# Shaping a minibinder for a DUF4390 protein

The site considered here, on a DUF4390 domain-containing protein from Nitrospinota, poses a problem of mixed chemistry. Hydrophobic side chains lie among glutamines and charges of both signs, so a binder must cover the former without stranding the latter. The starting design is a helical minibinder of 89 residues.

Target sequence: MLNPKFSLTLKTCLFLAIFTSNSCGTLGSLSQSQKELDLSIKTYNLEFESKAIDASAQFVHPLYRPEYLSNSLEVRKRITFFDSTIIDIRFFNNGVPTTRNSNERFDRAIVIIRYQVTVLPRTKLETITVEQEWVRYQDQWVTIPDLALLLER

Starting binder: MDREILKLRAKNALRDIDYAVKKGDDPGIYGAAAFGLKPDDPFVKILLKYYPEYAKLIEAIEKKGSPEAKKKREALIEKVVDELEKAAQ

Predicted structure:
């Protein structure tokens, strides 16, 4: 009955509302891997930007999770997110740029995100563009984020 | 809960359990963290029940790229999600 069960239920209801309005219903069918990537990108960024650190950390490659958790505490202290827009996603297969074509595999993606933020101790609204890396790990998509770029302000 | 989101969470939890086992950490704590639960929660018990089979399939996928193992892994995840849905009722 306690907070963990209610927290999971609340996150699930929030994800349902978000994904029903933002589901990929594009031309043709997406592969299972592409659907997983899209869902992971949306879920991770929602949780990261809302500072749900424990939830967002589950999308981070386990090797990099301790560093992510440490840097996320600093993000929580210093950064206020006013806007976030995914402006591009770039796909790669074995280091070679490729497309989102359903017939073509890719093993890495770079999500280009434009933030409107304030980063303490500065109070001026800033526009920061970041590259968010996604890779395959155990046949799943995980991110290897570089939060230092946001914090170096 | 949307079944696709529950499936994503279950896959993430089993992956984290696998990492904990290989690292020599507590797999119950890792599985619980993926759902924001306590280690003794019925969800965690379900995940740990299926983990040995999951581990064999991941090894086959990583070492051999086995298409059969990938199919079996997806079938296993469906079973896990079915049990998680029942436990949530």

All structures and outcomes below are computed, and only experiment could confirm them. Each step mutates the best binder so far, the incumbent, and is compared with it.

## The first helix and the target's strand-connecting loop

Step 1, R9M with K70E, underperforms in silico. Binder Arg9, in helix 1, forms a salt bridge with target Glu47 and a hydrogen bond with target Gln58, and methionine keeps neither. Glu70 also puts negative charge on helix 4, near target loop residue Asp139. Either change could explain the loss.

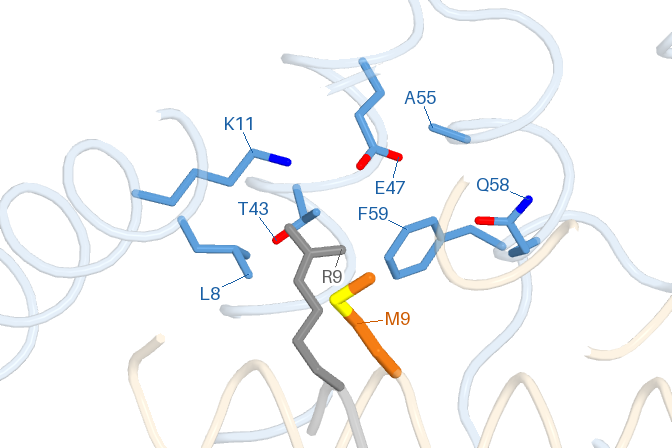
R9M near target Glu47, Gln58 and Phe59, with the old side chain gray, the new one orange and target residues blue. Only one of the repeated predictions is pictured each time, with dashes for its possible hydrogen bonds; the text counts only contacts that most of the models share.

In step 2, I61M and E62R weaken predicted binding. On helix 3, Met61 packs more closely than isoleucine against target Asp139, while Arg62 loses glutamate's faint contact with target Gln138. The binder shifts and its Arg9 stops packing against target Gln58, which may outweigh the gain.

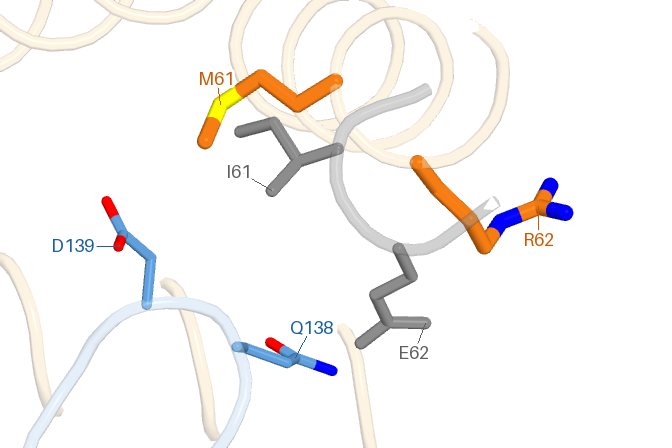
I61M and E62R beside target Gln138 and Asp139.

## The middle of the first helix

Step 3 combines N12F, D16K and the loop mutation L37F, and greatly underperforms in silico. No reliable complex emerges. Binder Asn12 had hydrogen-bonded to target Gln58 and Gln140, and binder Asp16 had paired with target Arg65. A bulky ring may crowd the glutamines, while lysine would repel the arginine.

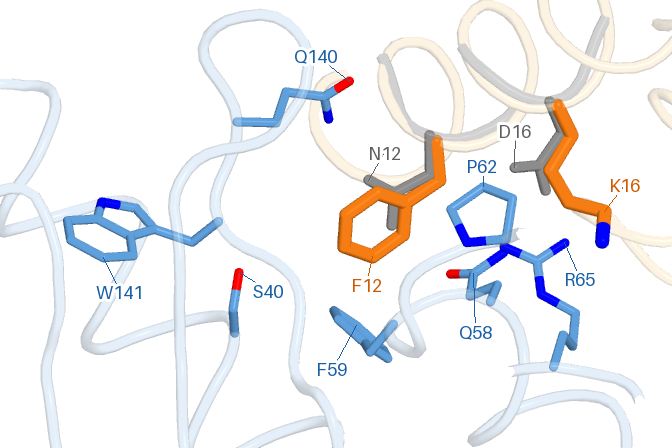
N12F and D16K overlaid near target Gln58, Arg65 and Gln140.

With L8F, K11H and N12D in step 4, predicted binding is far weaker and the docking uncertain. The mutations disturb binder Leu8's packing on target Leu39 and Phe59, remove binder Lys11's salt bridge to target Glu36, and place a charge between the glutamines. Their separate costs are unknown.

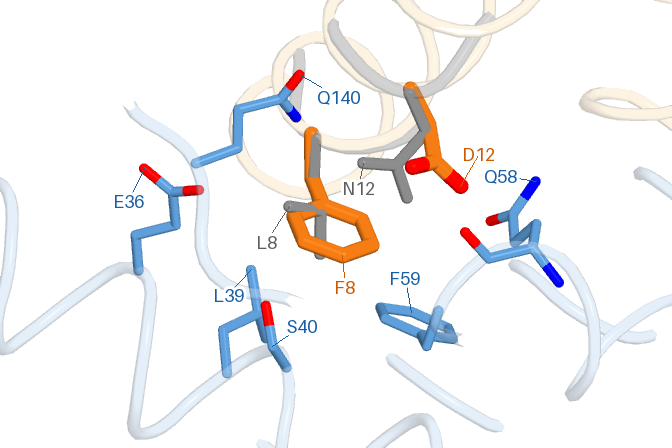
L8F and N12D overlaid near target Leu39, Gln58, Phe59 and Gln140.

Step 5 introduces L6F and Y19F, which outperform the incumbent in silico and are carried forward. Binder position 6 makes no lasting contact before or after. Tyr19 rested on target Pro62, whereas Phe19 also reaches Leu63, suggesting that this nonpolar patch suits a ring without a hydroxyl.

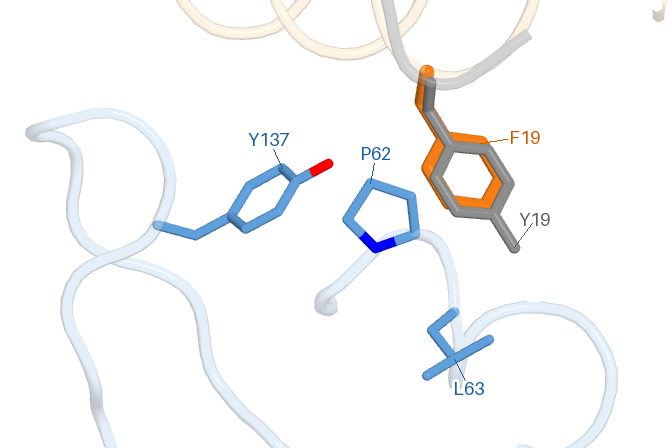
Y19F beside target Pro62, Leu63 and Tyr137.

For K11A, R15K and K70Y, step 6, predicted binding is much weaker, with no dependable arrangement of the chains. Binder Lys11 and Lys70 can no longer pair with target Glu36 and Asp139. Lysine may also poorly replace binder Arg15, which hydrogen-bonded to the target Gln58 backbone and lay against Tyr137, Gln140 and Val142.

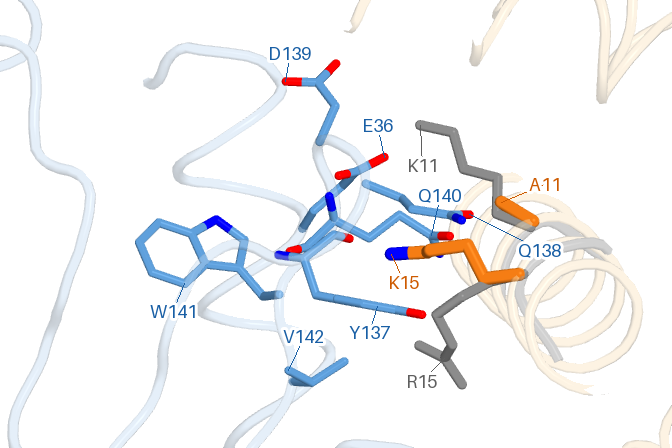
R15K and K11A overlaid near target Glu36, Tyr137, Gln140 and Val142.

## The rim of the interface

Step 7, D41Q with Q89E, leaves predicted binding essentially unchanged, and the incumbent stays. Both binder positions lie in loops, without steady target contact in either form.

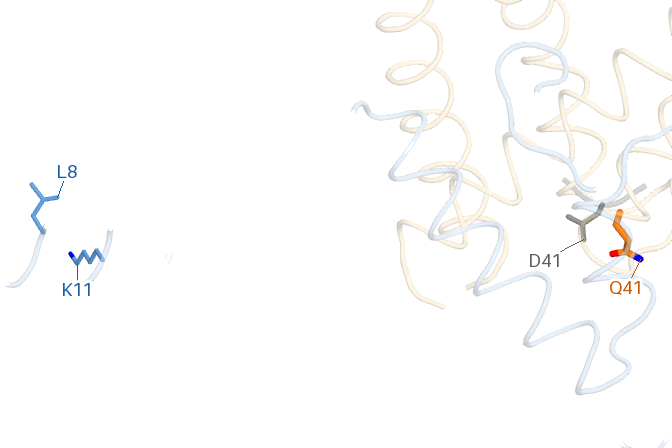
D41Q with target Leu8 and Lys11.

Predicted binding is stronger with step 8's I5L and E74D, and both are kept. Early in helix 1, Ile5 packed against target Leu39, while Leu5 meets Thr43. Binder position 74 stays clear of the target. Leucine's branching may fit better, though this exchange of contacts hardly explains the gain.

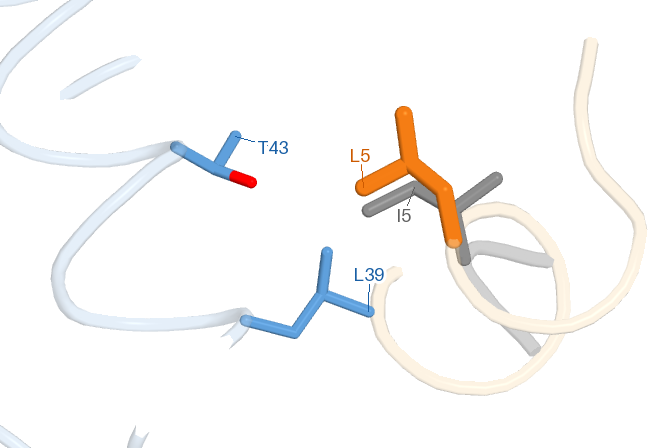
I5L beside target Leu39 and Thr43.

Step 9 tests F19L, I61M and R73E, a set that underperforms severely in silico. The binder cannot be placed reliably. It gives up the ring covering target Pro62 and Leu63 and alters its packing on target Asp139. Binder Arg73, that aspartate's salt-bridge partner, becomes a like charge, plausibly a serious cost.

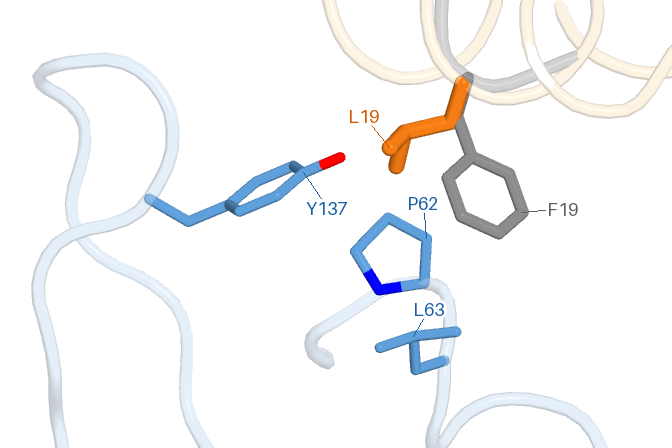
F19L overlaid near target Pro62, Leu63 and Tyr137.

D40K and R73F, in step 10, make predicted binding far weaker. Binder position 40 remains out of contact. Phe73 lies against target Asp139 but cannot balance its charge, and binder Ile61 loses its contact there. Although binder Lys11 now pairs with the aspartate, it apparently cannot substitute for Arg73.

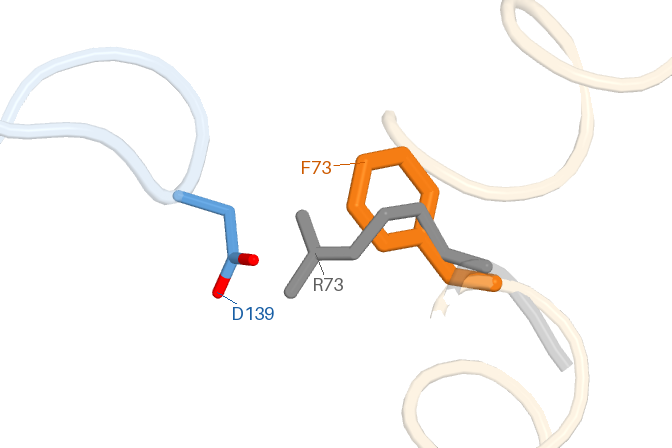
R73F beside target Asp139.

Step 11, L5G with A34L, underperforms in silico. Glycine loses leucine's packing on target Thr43 and may loosen helix 1. In helix 2, Ala34 sat against target Gln58, whereas the larger Leu34 only grazes it, Asp54 and Arg65.

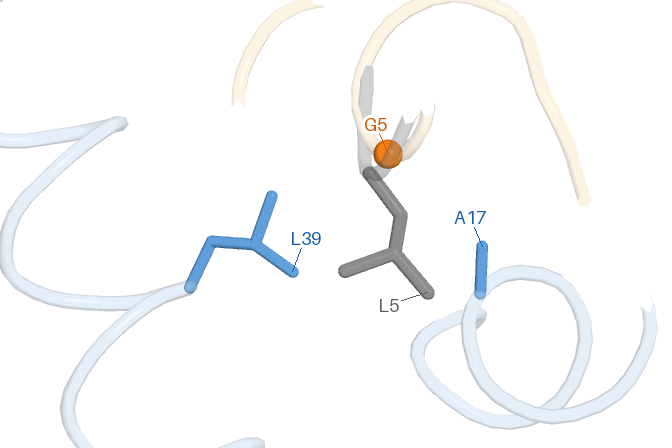
L5G with target Ala17 and Leu39.

## Around the target's glutamines

Step 12 brings R9W, K11G and N12R, and predicted binding is much weaker. No trustworthy complex forms. The binder loses its salt bridges to target Glu47 and Glu36 together, while a long, charged arginine may fit badly where asparagine lay between target Gln58 and Gln140.

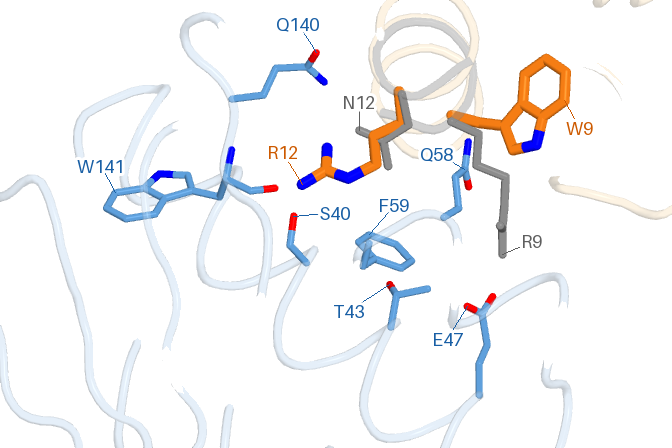
N12R and R9W overlaid near target Glu47, Gln58 and Gln140.

The step 13 variant, carrying N12L, R15M and Y50H, outperforms in silico and becomes the incumbent. As the binder resettles, Leu12 trades a hydrogen bond to target Gln140 for packing on Phe59, alongside Gln58. Met15 surrenders arginine's hydrogen bond but packs against target Pro62, Tyr137, Gln138 and Val142, and removes a positive charge near target Arg65. Binder position 50 makes no contact. Better nonpolar packing and reduced repulsion probably both contribute.

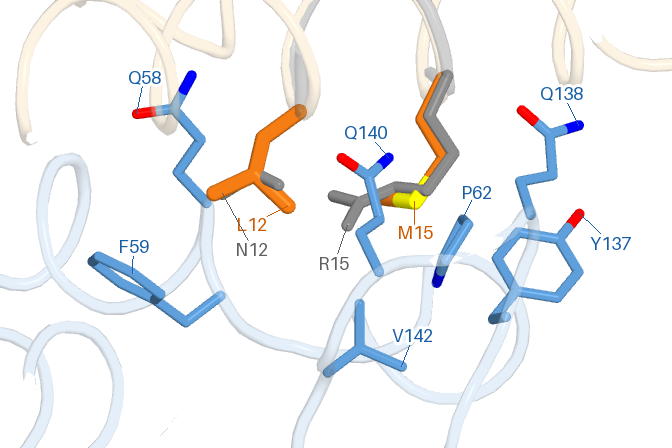
R15M and N12L among target Gln58, Phe59, Pro62, Tyr137 and Val142.

In step 14, I58R with E62V underperforms by a wide margin in silico. Binder Ile58 and Glu62 both packed on target Gln138, with Glu62 also hydrogen-bonding to its backbone. Arg58 merely brushes it and Val62 makes no steady contact. The binder shifts, and its Tyr54, Ile61 and Lys70 also release this loop, suggesting that these contacts support one another.

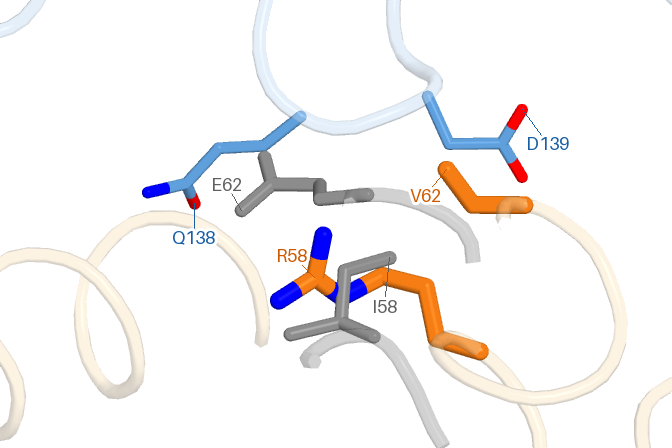
I58R and E62V beside target Gln138 and Asp139.

Predicted binding is weaker after step 15's R9Y, M15N and A34H. Tyr9 hydrogen-bonds to target Glu47 but cannot form arginine's salt bridge. Asn15 contacts only target Gln138, abandoning methionine's broad packing. His34 adds hydrogen bonds to target Gln58, apparently too little compensation.

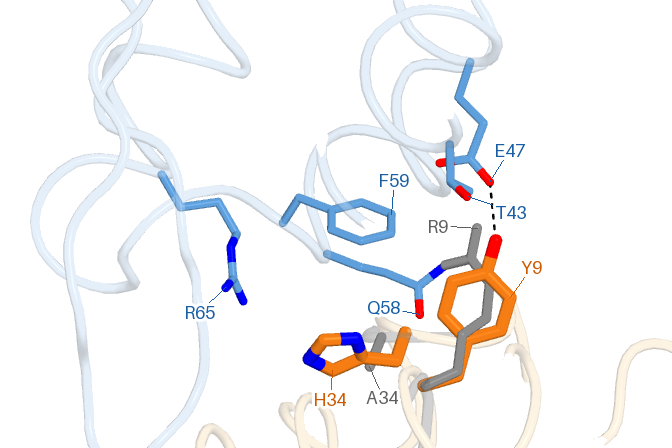
R9Y and A34H near target Glu47, Gln58 and Phe59.

Step 16, comprising E4D, A10V and E62V, strengthens predicted binding and is retained. Binder position 4 stays marginal, and position 10 makes no contact. Val62 loses glutamate's hydrogen bond but here packs on target Gln138, so I58R may have been the main liability in step 14. The binder shifts, bringing its Leu37 onto target Phe6 while shedding some other contacts. No single contact clearly explains the gain.

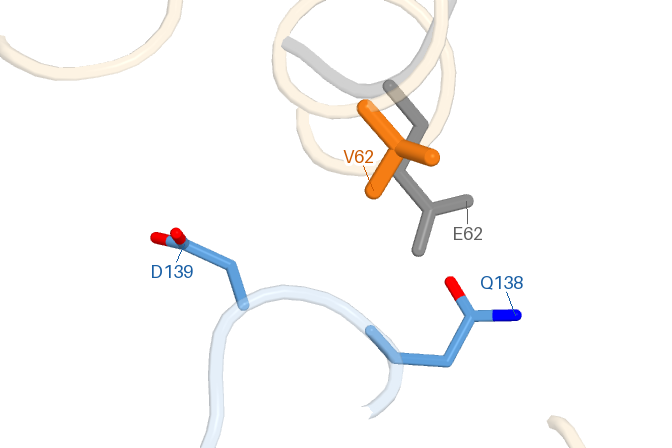
E62V beside target Gln138 and Asp139.

## The assembled interface

The best design carries the mutations of steps 5, 8, 13 and 16. It far outperforms the starting binder in silico, and its interface is predicted with confidence.

Final binder: MDRDLFKLRVKLALMDIDFAVKKGDDPGIYGAAAFGLKPDDPFVKILLKHYPEYAKLIEAIVKKGSPEAKKKRDALIEKVVDELEKAAQ

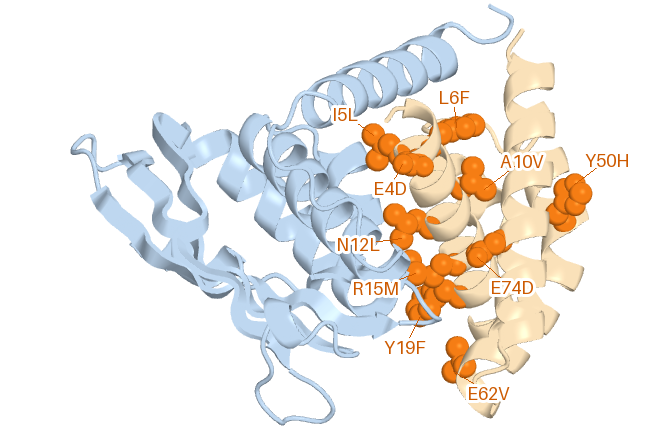
The final complex, with the target pale blue, the binder pale orange and side chains that differ from the start as orange spheres.

The predictions favor a nonpolar face on helix 1, although grouped mutations leave individual contributions uncertain. Binder leucines 5 and 8 cover target Leu39, Ser40 and Thr43, and Leu12 meets target Gln58, Phe59 and Gln140. Flexible, uncharged Met15 spans target Pro62, Tyr137 and Val142, while aromatic Phe19 covers target Pro62 and Leu63. Elsewhere, aliphatic binder residues 58, 61 and 62 hold target Gln138 and Asp139, and binder Phe35, Leu37 and Phe43 gather around target Phe6.

Around this packing, the predictions favor complementary charges: binder Arg9, Lys11, Asp16 and Arg73 opposite target Glu47, Glu36, Arg65 and Asp139, respectively. They argue against neutralizing or reversing these charges, introducing aromatic or charged side chains at binder position 12, placing arginine at 58, or stripping the side chain from position 5.